# Nanobody design review: a Nitrosomonas copper chaperone

Target, a copper chaperone from Nitrosomonas: MIQTTLIKIGGMTCMGCVKSIQTILDGTSGINQVEISLDQALATIQHDPAIVDVDQLKAIIEDTGFEIINE

Starting nanobody binder, numbered sequentially along the chain: EVQLQESGGGLVQAGGSLRLSCAASGSISKYGLAGWYRQAPGKQREVVAVITLRGRANYVDSVKGRFTISRDNAKNTVYLQMNSLKPEDTAVYYCNVIRPFDDDGDEWGKGTLVTVSS

Co-folded model of the target and the binder:
Amino acid sequence: MIQTTLIKIGGMTCMGCVKSIQTILDGTSGINQVEISLDQALATIQHDPAIVDVDQLKAIIEDTGFEIINE
Amino acid sequence: EVQLQESGGGLVQAGGSLRLSCAASGSISKYGLAGWYRQAPGKQREVVAVITLRGRANYVDSVKGRFTISRDNAKNTVYLQMNSLKPEDTAVYYCNVIRPFDDDGDEWGKGTLVTVSS
Repeated sequence: MIQTTLIKIGGMTCMGCVKSIQTILDGTSGINQVEISLDQALATIQHDPAIVDVDQLKAIIEDTGFEIINE
Repeated sequence: EVQLQESGGGLVQAGGSLRLSCAASGSISKYGLAGWYRQAPGKQREVVAVITLRGRANYVDSVKGRFTISRDNAKNTVYLQMNSLKPEDTAVYYCNVIRPFDDDGDEWGKGTLVTVSS
């Protein structure tokens, strides 16, 4: 079952950052689609939670050196 | 903050291999992402490969299985091993490093030319 998860990412200040983060996420099993908005500081991720869950998505993003913003 | 210098480019026959190096003038351990991009004549610069500090990497589909990105933080160097080269891989290759929370958070090298002949 495909789930859409929104994750706020702190520290994105350039388009190169967006492209590089998207490239890393696109290489992850279980992700169908990633959209990253620099203006909203937001990643919109379609994924199969049985393959990659939300905690794993957050860990992958933190591995890039960027911050997860919890609201 | 750091300056990047690529090397290892050149002319190679199709099917051959090259290893690109990107030497940084200072520590790259605070740059969470490193990457290689390329720009062919008349085209926009495109991503080739990206790697995190902990070694998670991904590649554009056209190079998967042929290219390998790596980084050596102790030597402040990023590498791109290019195998099974094709004429369409001909481009200027640029490395970069990316640090969050900095308006100038991406640093780019000057590029190294790779020419693949048939």

All structures and binding changes here were computed by a structure prediction model, and none was measured.

## 1. G32F+L33R

Our model suggested that G32F+L33R, both in CDR1, severely hindered recognition of the target. Binder G32 had grazed target D63 and T64, while L33 packed against target S20 and T64. The candidate had no reliable pose, perhaps because the added bulk or a buried charge disrupted this patch.

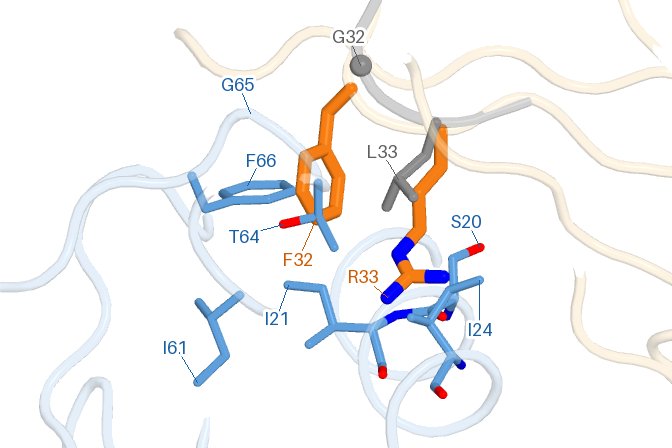
G32F+L33R overlaid on the earlier pose near target S20, I24, T64 and F66, with old side chains gray, new ones orange and target residues blue. Throughout, dashed lines are the polar contacts of just the one model drawn; a bond that most other predictions lack is treated as absent in the text.

## 2. G32R+I98L

With G32R+I98L, binding was expected to fall far below that of the running best. In CDR3, I98 had rested against target C17 and F66. The model could not place this candidate with confidence. Arginine may have been too large for the glycine site, though neither substitution was tested alone.

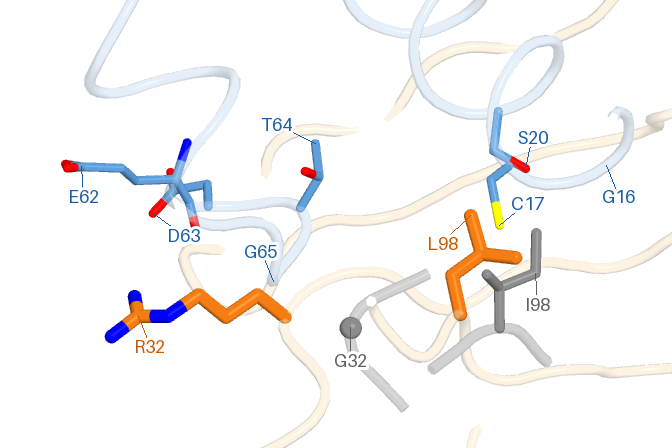
G32R+I98L with target C17, S20, D63 and T64.

## 3. G32L+L53F

Introducing G32L+L53F was predicted to weaken binding greatly. Like G32, L53 in CDR2 had only brushed target D63. Again no dependable pose emerged. Aromatic, charged and aliphatic replacements had now fared alike, suggesting little room at binder position 32.

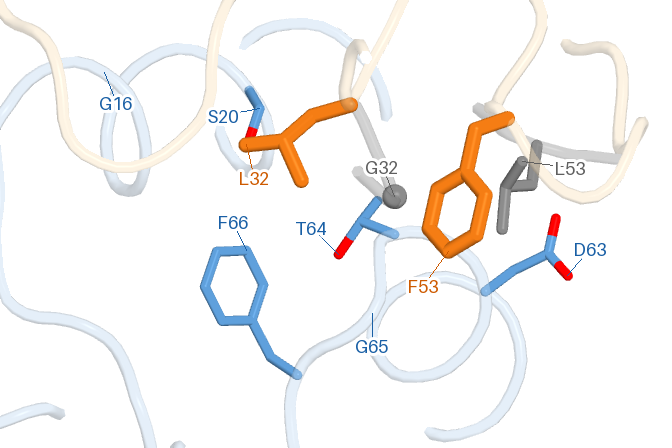
G32L+L53F with target S20, D63, T64 and F66.

## 4. D102F

Edited by D102F, the binder was predicted to bind more strongly, and this candidate became the running best. The CDR3 residue kept its backbone hydrogen bond to target T13, which does not require a particular side chain. No new contact explained the gain, although shedding a negative charge near an acidic target may have helped.

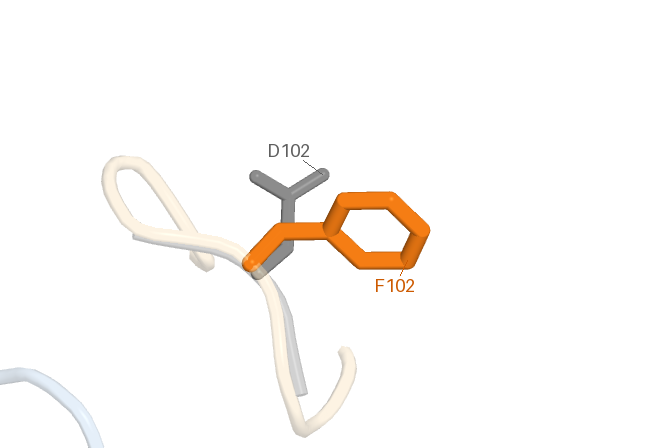
D102F, with no target residue close enough to be drawn.

## 5. F102L+D103L

Our calculations indicated that F102L+D103L favored complex formation, and both substitutions were carried forward. L102 retained the backbone bond to target T13, so an aromatic ring appeared unnecessary there. D103 had grazed T13, whereas L103 made no lasting contact, and binder F101 lost its packing on target G10. The contacts did not account for the improvement, but the removal of another acidic side chain fitted the charge explanation.

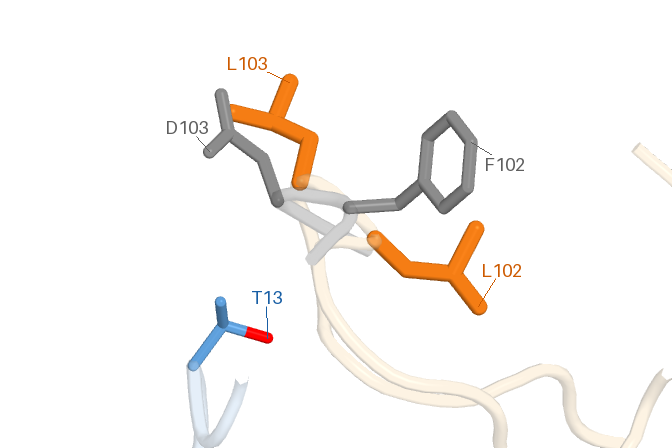
F102L+D103L with target T13.

## 6. V50S+P100N

On a quick pass, V50S+P100N seemed to hurt predicted binding badly. V50 in CDR2 had sat against S20, T23 and I24 on a target helix, and P100 in CDR3 against target loop residues G11, G65 and F66. No trustworthy pose remained. Making either site polar could have removed important nonpolar packing.

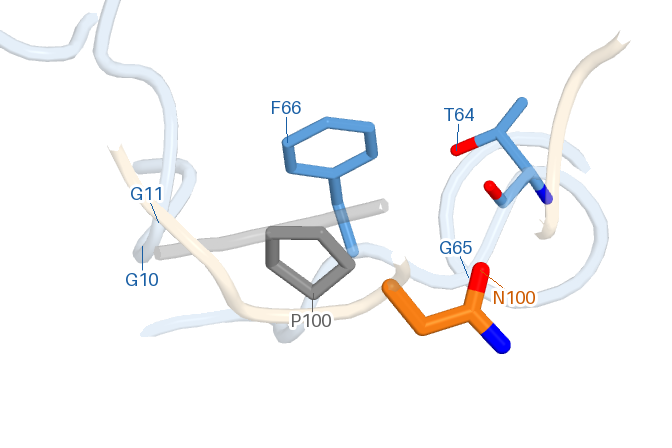
P100N overlaid on the earlier pose, with target G11, G65 and F66.

## 7. R54K+R56Y

The model suggested that R54K+R56Y, both in CDR2, strongly impaired recognition. K54 still packed on target D63, and Y56 kept the arginine's contacts with target I24 and I60 while adding a hydrogen bond to T28. However, binder N58 shifted from target T23 to I24, and L33 lost target S20. The new bond may have come at the cost of the fit along the helix.

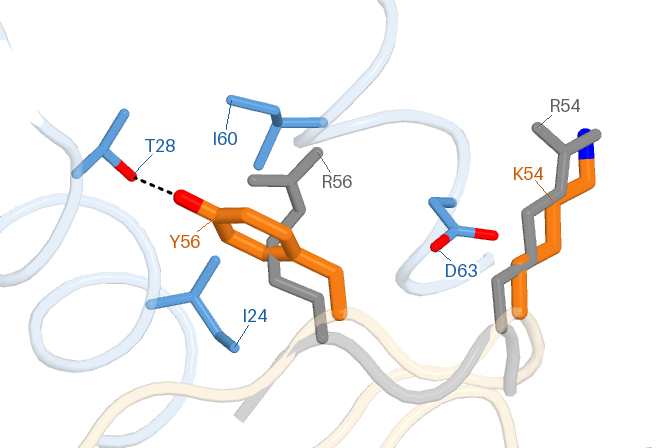
R54K+R56Y with target I24, T28, I60 and D63.

## 8. P100S+F101P

Binding of the P100S+F101P candidate was expected to drop steeply from the running best. S100 kept target F66 but lost G11 and G65. Binder F101 had packed on target G11 and shared a backbone hydrogen bond with it, whereas proline, which lacks an amide hydrogen, barely reached it. The bond from L102 to target T13 also disappeared, suggesting that this stretch of CDR3 had loosened.

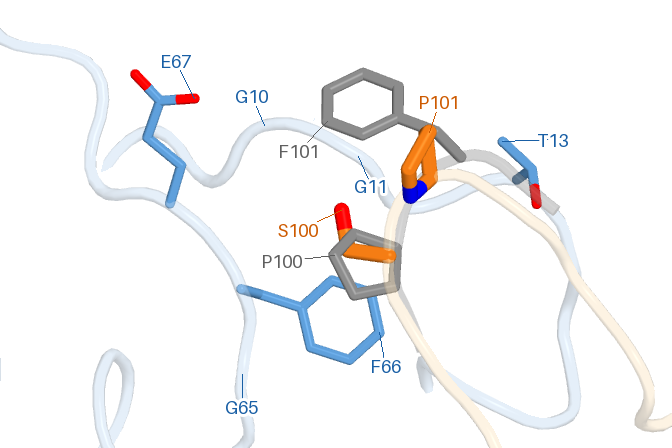
P100S+F101P with target G11, T13, G65 and F66.

## 9. L33F+F101K

Introducing L33F+F101K weakened predicted binding sharply. F33 kept target S20 and T64 and also reached I21, I24 and F66. K101 preserved the backbone bond to target G11 but traded packing there for a salt bridge with E67. Meanwhile, binder framework residue Y37 lost its hydrogen bond to target S20. The larger ring may have displaced the helix, and the new contacts apparently did not compensate.

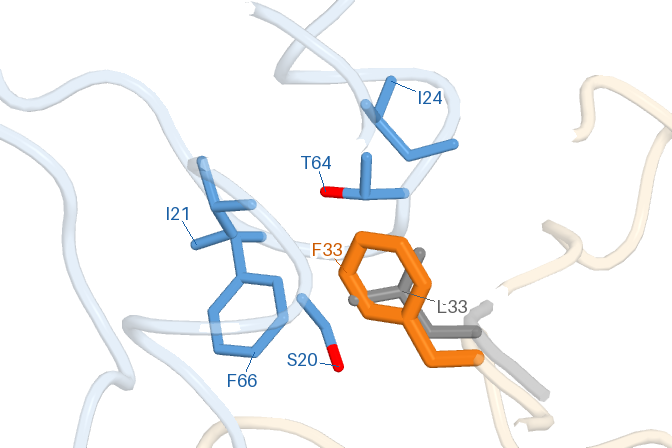
L33F with target S20, I21, I24, T64 and F66.

## 10. A57P+F101Y

With A57P+F101Y, the binder was predicted to bind less strongly. Y101 reproduced the phenylalanine's packing and backbone bond at target G11. In CDR2, A57 had grazed target I24, but P57 made no stable contact. Neighboring R56 lost target I24 and I60, while N58 picked up I24. Proline may have distorted CDR2, though its effect was not isolated.

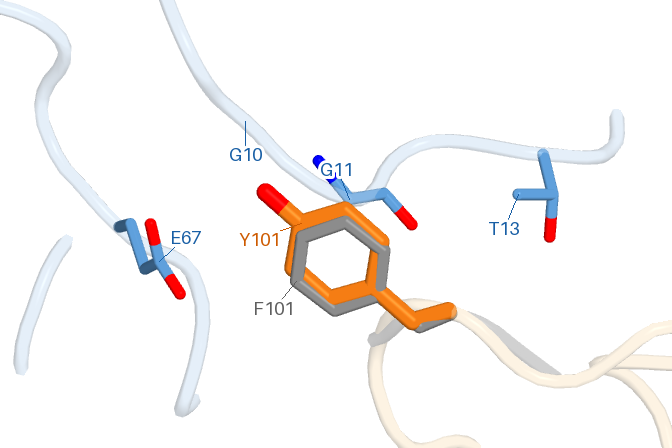
F101Y with target G10, G11, T13 and E67.

## 11. P100Y+F101Y

Our calculations indicated that P100Y+F101Y heavily disfavored complex formation. The model found no convincing pose for a pair that had previously covered target G11, G65 and F66. Since Y101 had kept its contacts in the preceding candidate, the loss of the compact proline was the likelier cause.

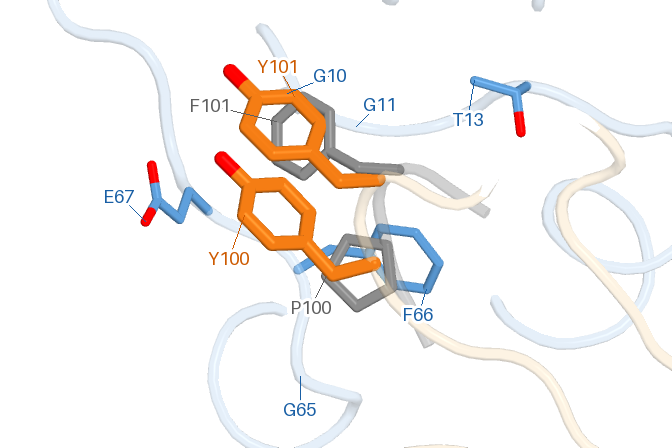
P100Y+F101Y with target G11, G65, F66 and E67.

## 12. G32L+F101L

At first pass, G32L+F101L looked very damaging to predicted binding. G32 had lain lightly against target D63, T64 and G65, and F101 against target G11. As with every earlier replacement of G32, the pose became uncertain, so little could be learned about leucine at 101.

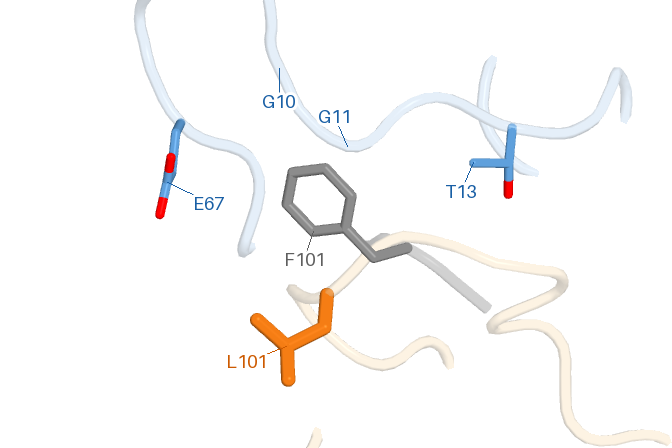
F101L with target G10, G11, T13 and E67.

## 13. L53F+I98L

Our model suggested that L53F+I98L greatly hindered recognition. F53 touched target D63 as lightly as leucine had. L98 gave up the isoleucine's packing on target C17 and F66 for glancing contacts. Binder R54 gained a backbone hydrogen bond to target D63, and L103 reached target T13. These mixed changes did not clearly explain so large a loss.

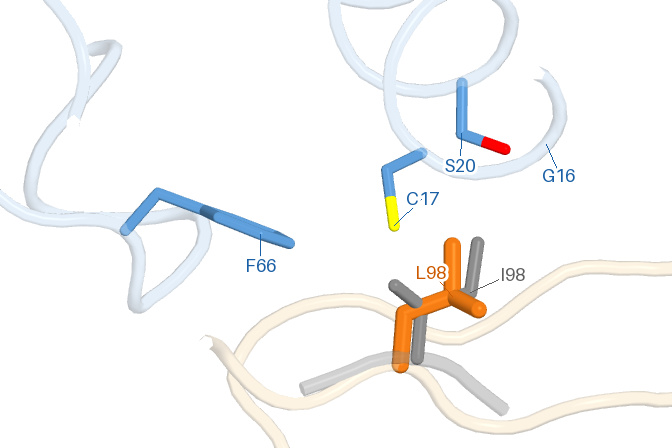
I98L with target G16, C17, S20 and F66.

## 14. V50L+D106L

For V50L+D106L, binding was expected to decrease greatly relative to the running best. L50 still met target S20, T23 and I24, but binder T52 and R56 lost I24 while L33 and N58 gained it. The longer side chain may have shifted the helix. In CDR3, D106 had grazed target C14 and G16, and L106 brushed only G16. Removing an acidic residue was therefore no guarantee of a gain.

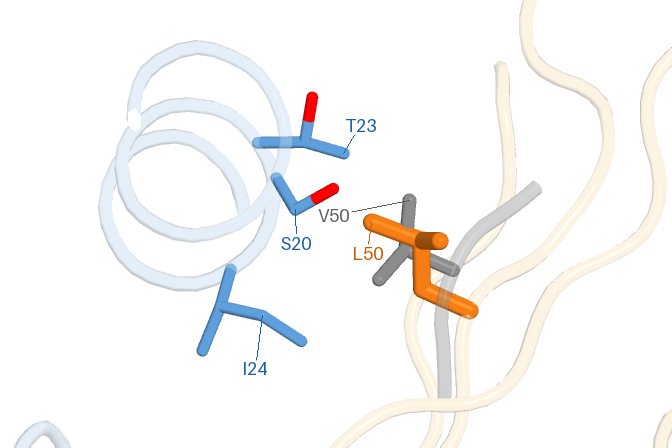
V50L with target S20, T23 and I24.

## 15. R54K+N58K

Introducing R54K+N58K was predicted to make binding much weaker. K54 again packed on target D63. In CDR2, N58 had hydrogen-bonded to the backbone of target T23, whereas the longer K58 bonded to that of G27. Binder T52 and R56 lost target I24, and I98 lost target F66. The lysine at 58 may have pulled the interface out of register, although R54K could also have contributed.

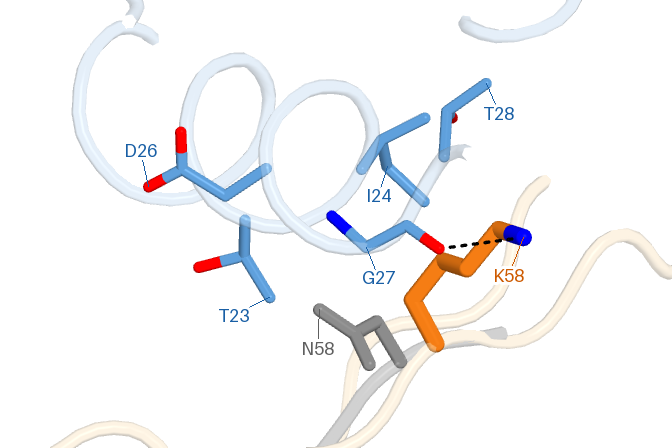
N58K with target T23, I24 and G27.

## 16. P100I

Edited by P100I alone, the binder was predicted to bind far less strongly. The proline's fit against target G11, G65 and F66 gave way to an unreliable pose. Since isoleucine is also nonpolar, proline's shape and restraint of the backbone probably mattered more than hydrophobicity alone.

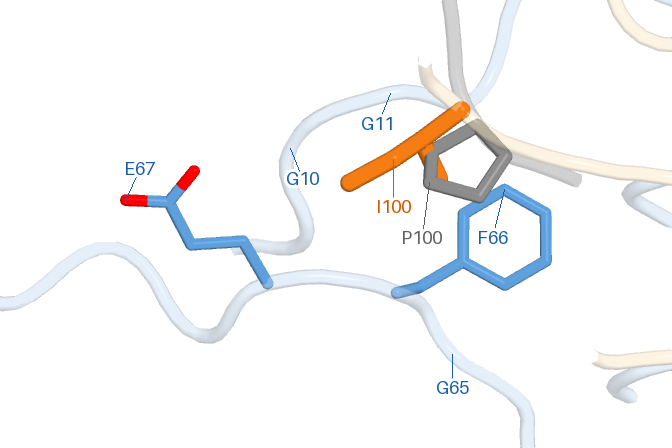
P100I with target G11, G65 and F66.

## 17. R54T+I98L

Our calculations indicated that R54T+I98L favored complex formation, and this candidate became the running best. T54 kept the packing on target D63 and added a hydrogen bond, for which its short hydroxyl-bearing side chain may have been well placed. L98 held target C17 but lost F66, and binder framework residue V47 moved from target K19 to T23. I98L had also appeared in candidates that fared poorly, which made T54 the more plausible contributor, though this was not isolated.

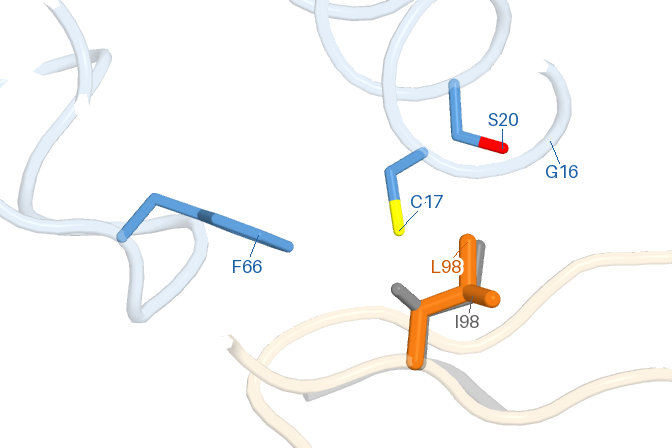
I98L with target G16, C17, S20 and F66.

## 18. The final design and what the target wants

The best design carried R54T+I98L+D102L+D103L. It was predicted to bind far better than the starting nanobody, with moderate confidence in the modelled interface.

Final sequence: EVQLQESGGGLVQAGGSLRLSCAASGSISKYGLAGWYRQAPGKQREVVAVITLTGRANYVDSVKGRFTISRDNAKNTVYLQMNSLKPEDTAVYYCNVLRPFLLDGDEWGKGTLVTVSS

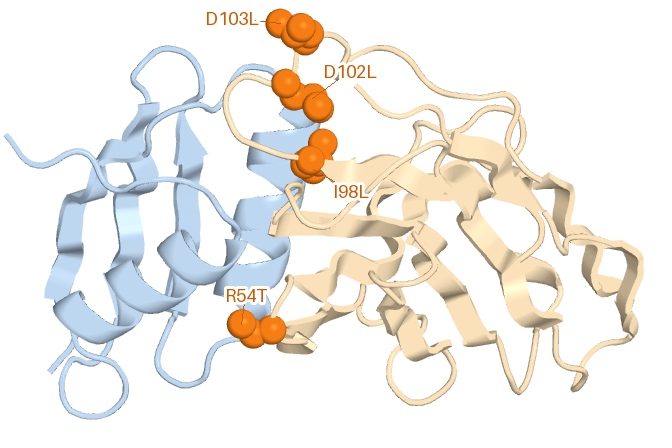
The final complex, with the target pale blue, the binder pale orange and side chains that differ from the start shown as orange spheres.

On the target's helices, the predictions favored modest nonpolar side chains at binder L33 and V50, covering target S20, T23, I24 and T64. Hydrogen bonds from binder Y37 to target S20 and from N58 to the backbone of target T23 flanked that patch. Target D63 was best served by threonines at binder 52 and 54, together with a salt bridge from R56, which also packed on target I24 and I60.

At the target's loops, the predictions favored proline at binder 100 against target G11, G65 and F66, and phenylalanine at 101 against G11. Backbone bonds from binder 101 and 102 to target G11 and T13 appeared worth preserving. Leucines were preferred to the original aspartates at 102 and 103, and a branched aliphatic residue at 98 covered target C17.

The clearest change to avoid was replacing P100. With less certainty, because the substitutions came in pairs, the predictions also argued against bulk at binder 32, larger residues at 33, 50 and 53, lysine at 54 or 58, and proline at 57 or 101. New contacts generally did not pay when established ones were lost around them.